# A minibinder against a Lachnospiraceae YfbU family protein

The binder covered a stretch of β-strand on a YfbU family protein from Lachnospiraceae, together with the helices and loops around it. This surface offered backbone groups for strand pairing, a patch of hydrophobic side chains and several charged residues nearby. The 82-residue minibinder met it mainly with its third strand and its helix.

Target sequence: MDSYNLSYTLDPEQCKTLSGLARRCRDINGWGPQELLQYAATANSQAEIDLKLDFLQDAVAHLETVEHMQAEKDRVRITEEERAVCSRIADAFAEMYSLDLMVLDAGQYGFVKLQDYSYPFGFEEAGIFTSGRDLFDDLWGEWYSLRLLALTKGTPLADLDYQDMFRCLPENQQKEILDKREYFLGLSGISL

Starting binder sequence: MRDLPEESVGKLYRISDRQFLINVYESEDAEEPAMELTMKPFRDSDDEEGKEKAENVAMNFFGGADVSVYEKDGETYLRIVR

All structures and binding outcomes described here were computed, and none was measured. Each variant was made from the working design, meaning the best one so far, and compared with it.

## The helix end and the loops

F61N replaced a helix residue of the binder, Phe61, which lay against target Lys73, Leu104, Ala106 and Val112 and hydrogen-bonded to Lys73 through its backbone. The variant came out far behind in the prediction. It could not be placed reliably on the target, probably because a small polar amide was a poor substitute for a ring covering hydrophobic surface.

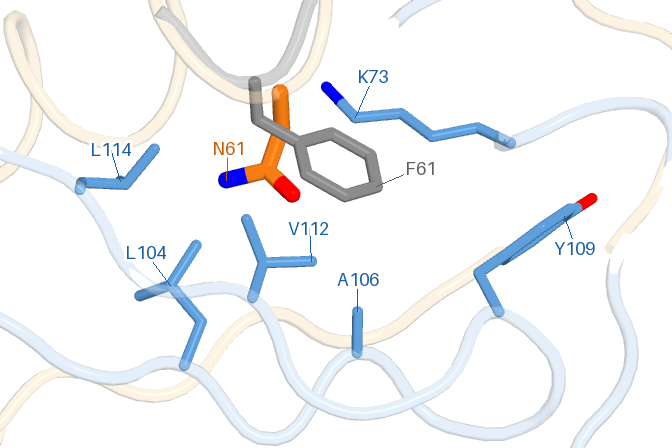
F61N laid onto the earlier design's pose, with the old side chain gray, the new one orange, and target residues including Lys73, Leu104, Ala106 and Val112 blue. Here and below, any dashes link polar atoms that lie close in one sampled model; the text goes by what most predictions agree on, which may be fewer bonds.

G64Y added an aromatic side chain at binder Gly64, a loop residue with no lasting target contact. This variant came out ahead and became the working design. Tyr64 rested on target Leu63 and Val66, and covering these nonpolar helix residues apparently outweighed the loss of packing between binder Asn60 and target Glu124.

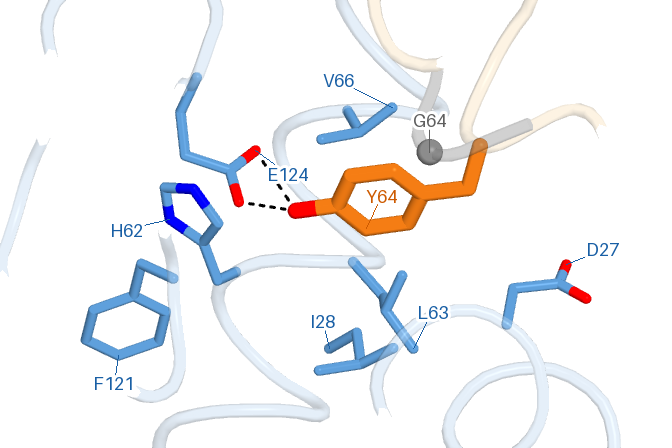
G64Y with nearby target residues, including His62, Leu63 and Val66.

R18L changed binder Arg18, which formed a salt bridge from a loop to target Glu95. The prediction put it far behind, with no dependable bound arrangement. Leucine cannot pair with a carboxylate, so the charge may have helped to position this loop.

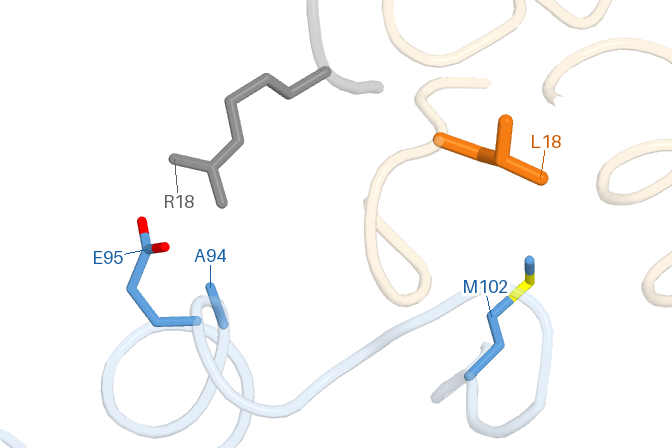
R18L laid onto the earlier design's pose, beside target Ala94, Glu95 and Met102.

## Around the hydrophobic patch

L37W enlarged Leu37 on the binder's third strand, where it touched target Leu104 and Ala106. The result fell far behind the working design. Tryptophan reached the same residues, but binder Arg2 lost its salt bridge and packing with target Asp74, and binder Lys40 its packing with target Val103. The bulky indole may have nudged the binder out of position.

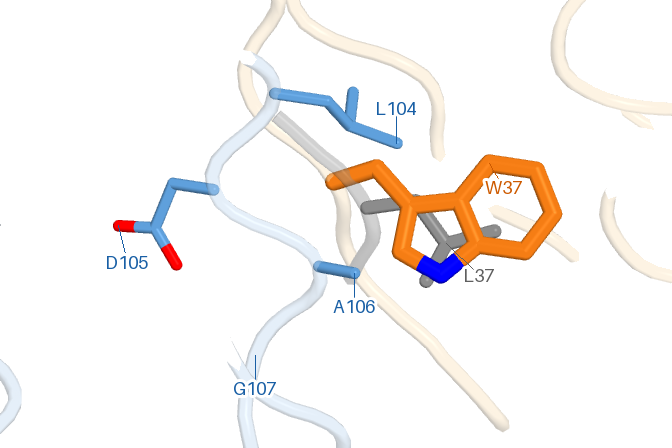
L37W against target Leu104, Asp105, Ala106 and Gly107.

F61L exchanged the binder ring that contacted target Lys73, Leu104, Ala106 and Val112 for a smaller aliphatic group. It came out far behind in the prediction. Leu61 retained only a backbone hydrogen bond to target Gln70. Taken with F61N, this suggested that the site needed the ring's reach and shape as well as its hydrophobicity.

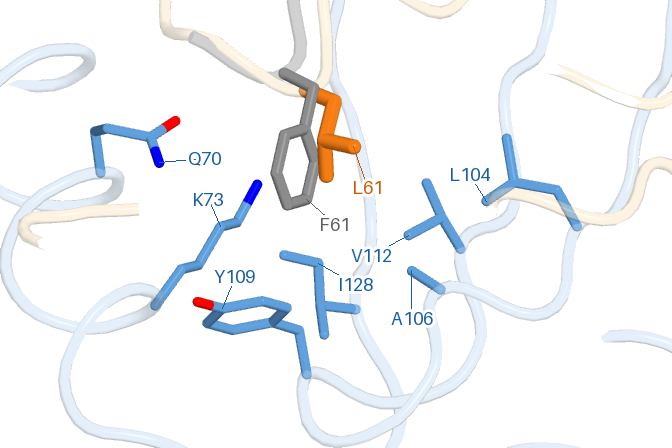
F61L among target residues including Gln70, Lys73, Leu104 and Ala106.

F62I altered the next residue in the binder helix, Phe62, which only grazed target Gln70. This variant came out behind. Ile62 made no persistent target contact. Binder Lys53 gained a hydrogen bond to the backbone of target Ser98, but binder Arg2 lost its salt bridge, and Phe61 and Tyr64 came away from target Leu104 and Leu63, respectively. Phe62 may have supported the residues that did touch the target.

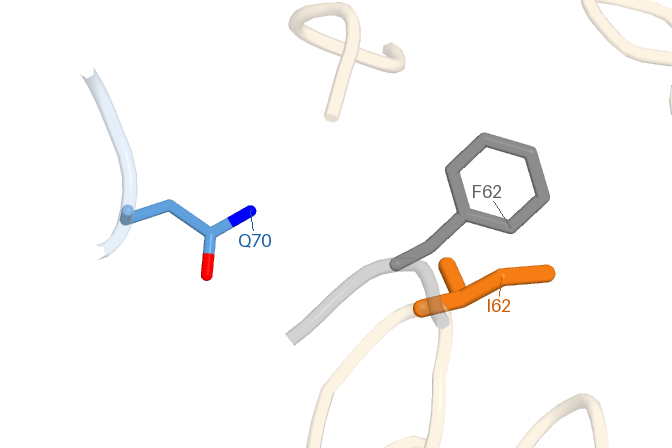
F62I beside target Gln70.

F62S put a small polar side chain in place of the same ring near target Gln70. The variant landed far behind, and no reliable complex emerged. So slight a contact did not explain so large an effect, which pointed to a possible role for Phe62 in the binder's own packing.

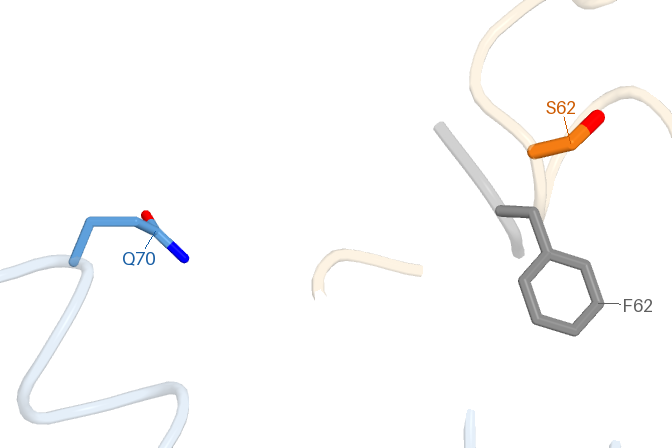
F62S with target Gln70.

## The binder's strands

V69I added a methylene group to Val69, a residue of the binder's fourth strand with no sustained target contact. It came out ahead in the prediction and joined G64Y in the working design. Ile69 had no steady partner on the target either, so the contacts left the gain unexplained. Better packing within the binder was one possibility.

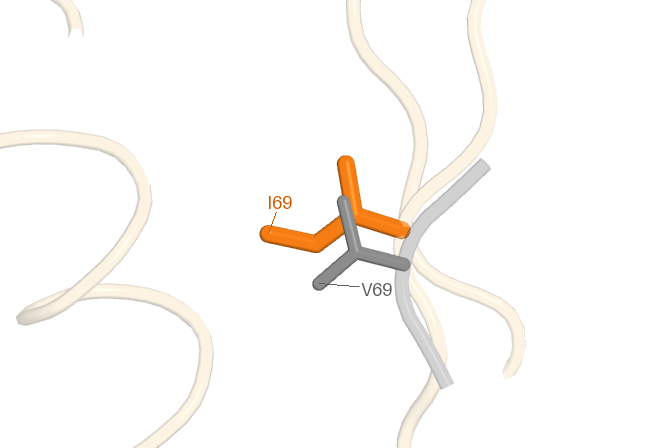
V69I, with no target residue close enough to be drawn.

K40L removed the charge of binder Lys40, which made a salt bridge to target Asp91, hydrogen-bonded to Ser87, lay along Ala90, Tyr97 and Val103, and paired with the backbone of Val103. The prediction placed the variant behind. Leucine preserved the packing and backbone pairing, so the missing polar side-chain bonds were the likely cost. Elsewhere, binder Tyr64 gained contact with target Phe121, while binder Glu49 and Phe61 parted from target Leu99 and Tyr109, respectively.

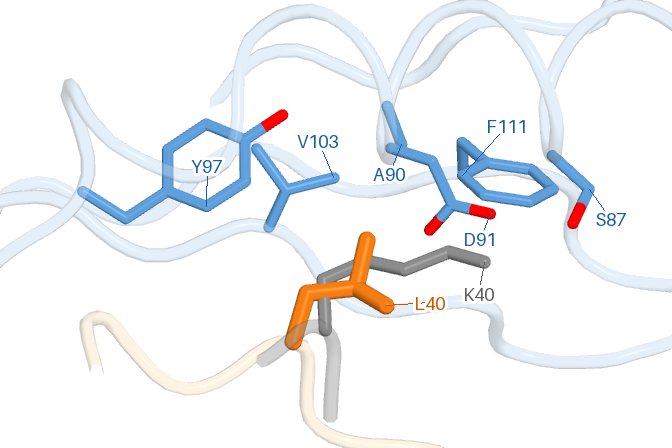
K40L among target residues including Ser87, Asp91, Tyr97 and Val103.

E36Q neutralized binder Glu36, which brushed target Asp105, Ala106 and Gly107. It came out about level and was not kept. Gln36 skimmed the same residues, suggesting that charge mattered little here despite the nearby aspartate.

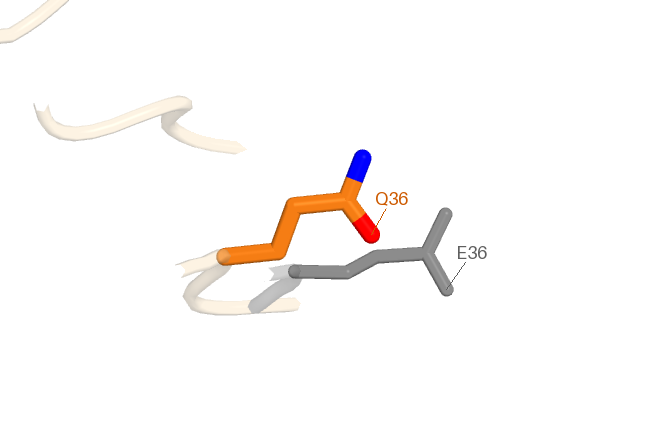
E36Q, with no target residue near enough to appear.

## The helix face and the following loop

K53Q changed Lys53 in the binder helix, which leaned on target Leu99 and Met102. The variant came out ahead, and the substitution was carried forward. Gln53 touched only Met102. Binder Arg18 gained a hydrogen bond to the backbone of target Ala94, and binder Phe42 moved from target Tyr97 to Phe93 and Met96, while binder Lys40 left target Ala90 and Tyr97. A neutral amide may have suited these nonpolar surroundings better, or the benefit may have come from the rearranged loops.

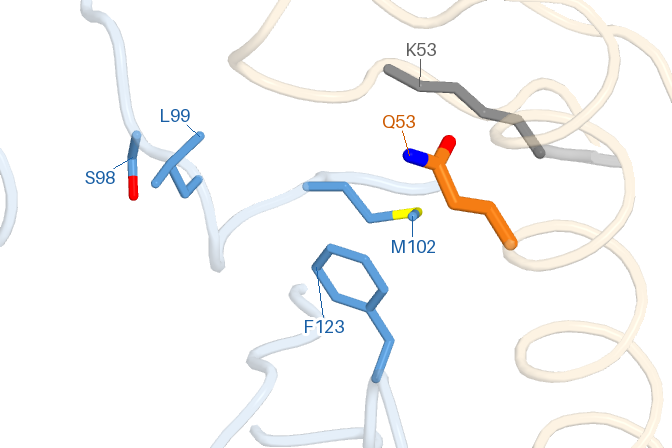
K53Q near target Ser98, Leu99, Met102 and Phe123.

Y64G removed the side chain of binder Tyr64, which by then sat against target His62 and Leu63. This reversal came out far behind in the prediction. Glycine held no steady contact, binder Phe42 lost target Phe93, and the backbone of binder Phe61 lost a hydrogen bond to target Glu125. A side chain here seemed to steady the wider interface.

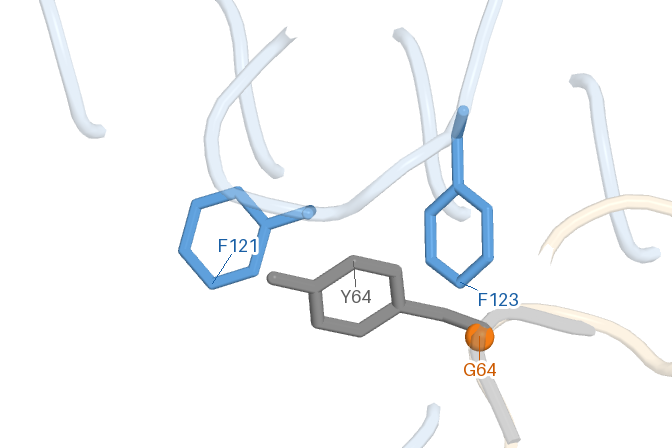
Y64G, with the old binder laid onto the new pose, near target Phe121 and Phe123.

Y64I swapped the same tyrosine, next to target His62 and Leu63, for a branched aliphatic residue. The two designs finished roughly even, and tyrosine stayed. Ile64 contacted target Leu63 and Val66, implying that nonpolar bulk counted for more than the ring or its hydroxyl.

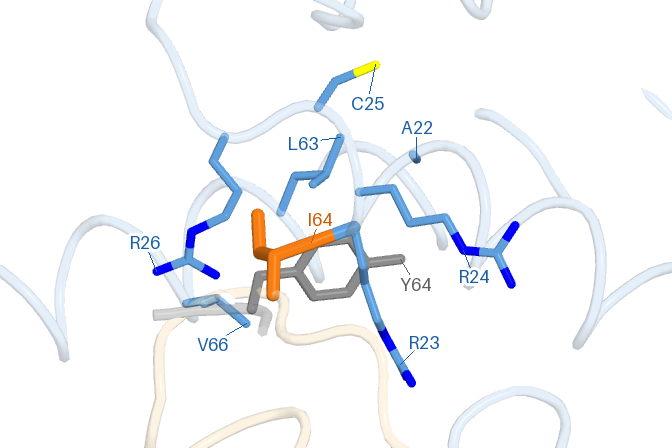
Y64I with target Leu63, Val66 and the stretch from Ala22 to Arg26.

F62T introduced a small, branched, polar residue at binder Phe62, still in marginal contact with target Gln70. It dropped far behind, without a trustworthy placement on the target. Both polar replacements had thus fared worse against their working designs than isoleucine had, consistent with a structural need for a large hydrophobic residue.

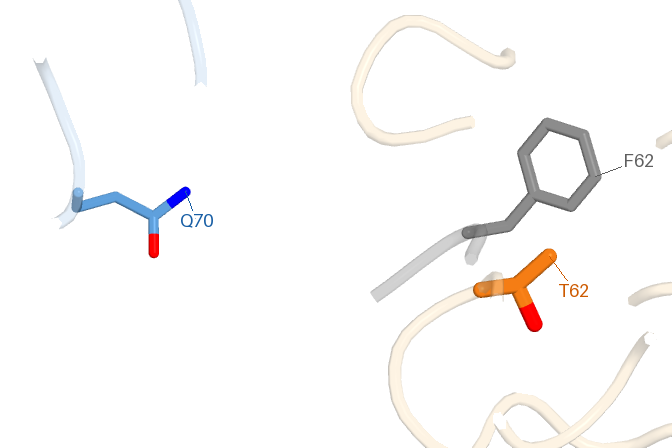
F62T next to target Gln70.

## The paired strand

T38K placed a positive charge at binder Thr38, whose backbone hydrogen-bonded to that of target Asp105. The prediction was essentially unchanged, and threonine was retained. Lys38 made the same bond and added no salt bridge, so this position probably contributed through its main chain.

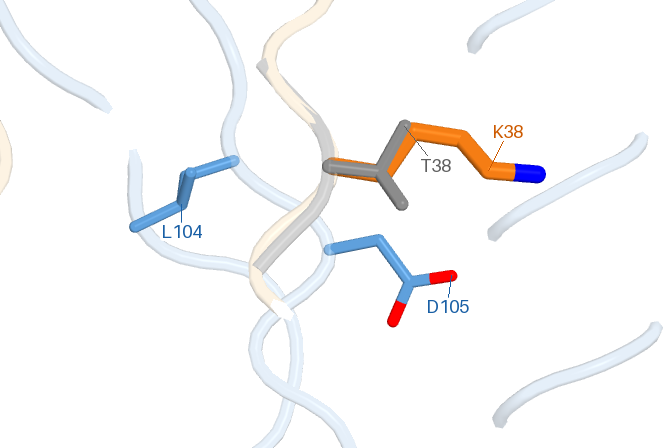
T38K alongside target Leu104 and Asp105.

M39F put a rigid ring in place of flexible binder Met39, which nestled against target Met102 and Leu104. The variant came out far behind. Phe39 touched only Met102, and neighbouring binder Lys40 lost its backbone bond to target Val103. Binder Phe42 slipped from target Phe93 and Met96 back to Tyr97, while binder Asn60 picked up target Leu114. The ring likely fitted poorly and disturbed the strand pairing.

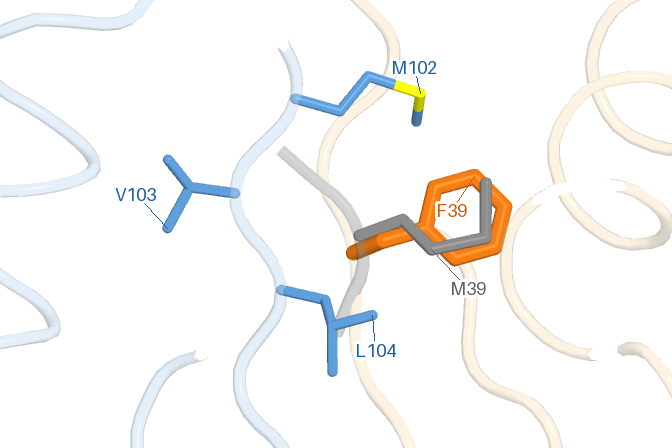
M39F against target Met102, Val103 and Leu104.

## The whole interface

The best design carried G64Y+V69I+K53Q. It came out far ahead of the starting binder in the prediction, with a confidently modelled interface.

Final binder sequence: MRDLPEESVGKLYRISDRQFLINVYESEDAEEPAMELTMKPFRDSDDEEGKEQAENVAMNFFGYADVSIYEKDGETYLRIVR

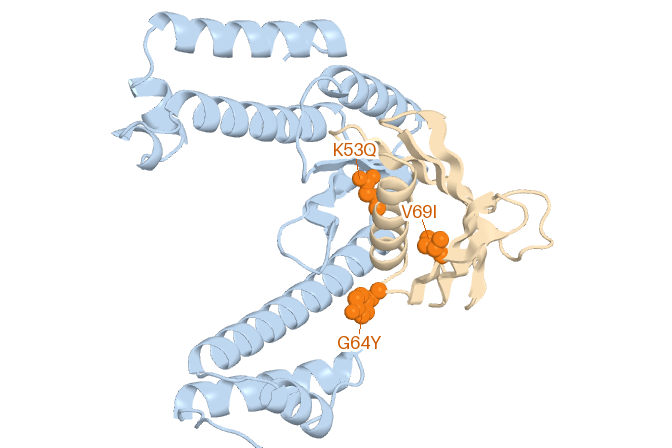
The final complex, with the target pale blue, the binder pale orange and the side chains changed by G64Y+V69I+K53Q as orange spheres.

The predictions favored a binder strand paired through the backbones of positions 38 and 40 with target Asp105 and Val103. Beside it, medium-sized hydrophobic residues at binder positions 37 and 39 and phenylalanine at 61 covered the patch formed by target Met102, Leu104 and Ala106. Binder Phe42 also packed extensively around target Phe93 and Met96, although no variant tested it.

Around that core, the predictions favored binder Arg18 and Lys40 over leucine, glutamine over lysine at 53, and tyrosine or isoleucine at 64 against target Leu63. They also preferred binder Phe62 and Ile69, despite little or no target contact, and tolerated the charge changes tried at 36 and 38. The binder substitutions to avoid were bulky aromatics at 37 or 39, smaller or polar residues at 61 or 62, and glycine at 64.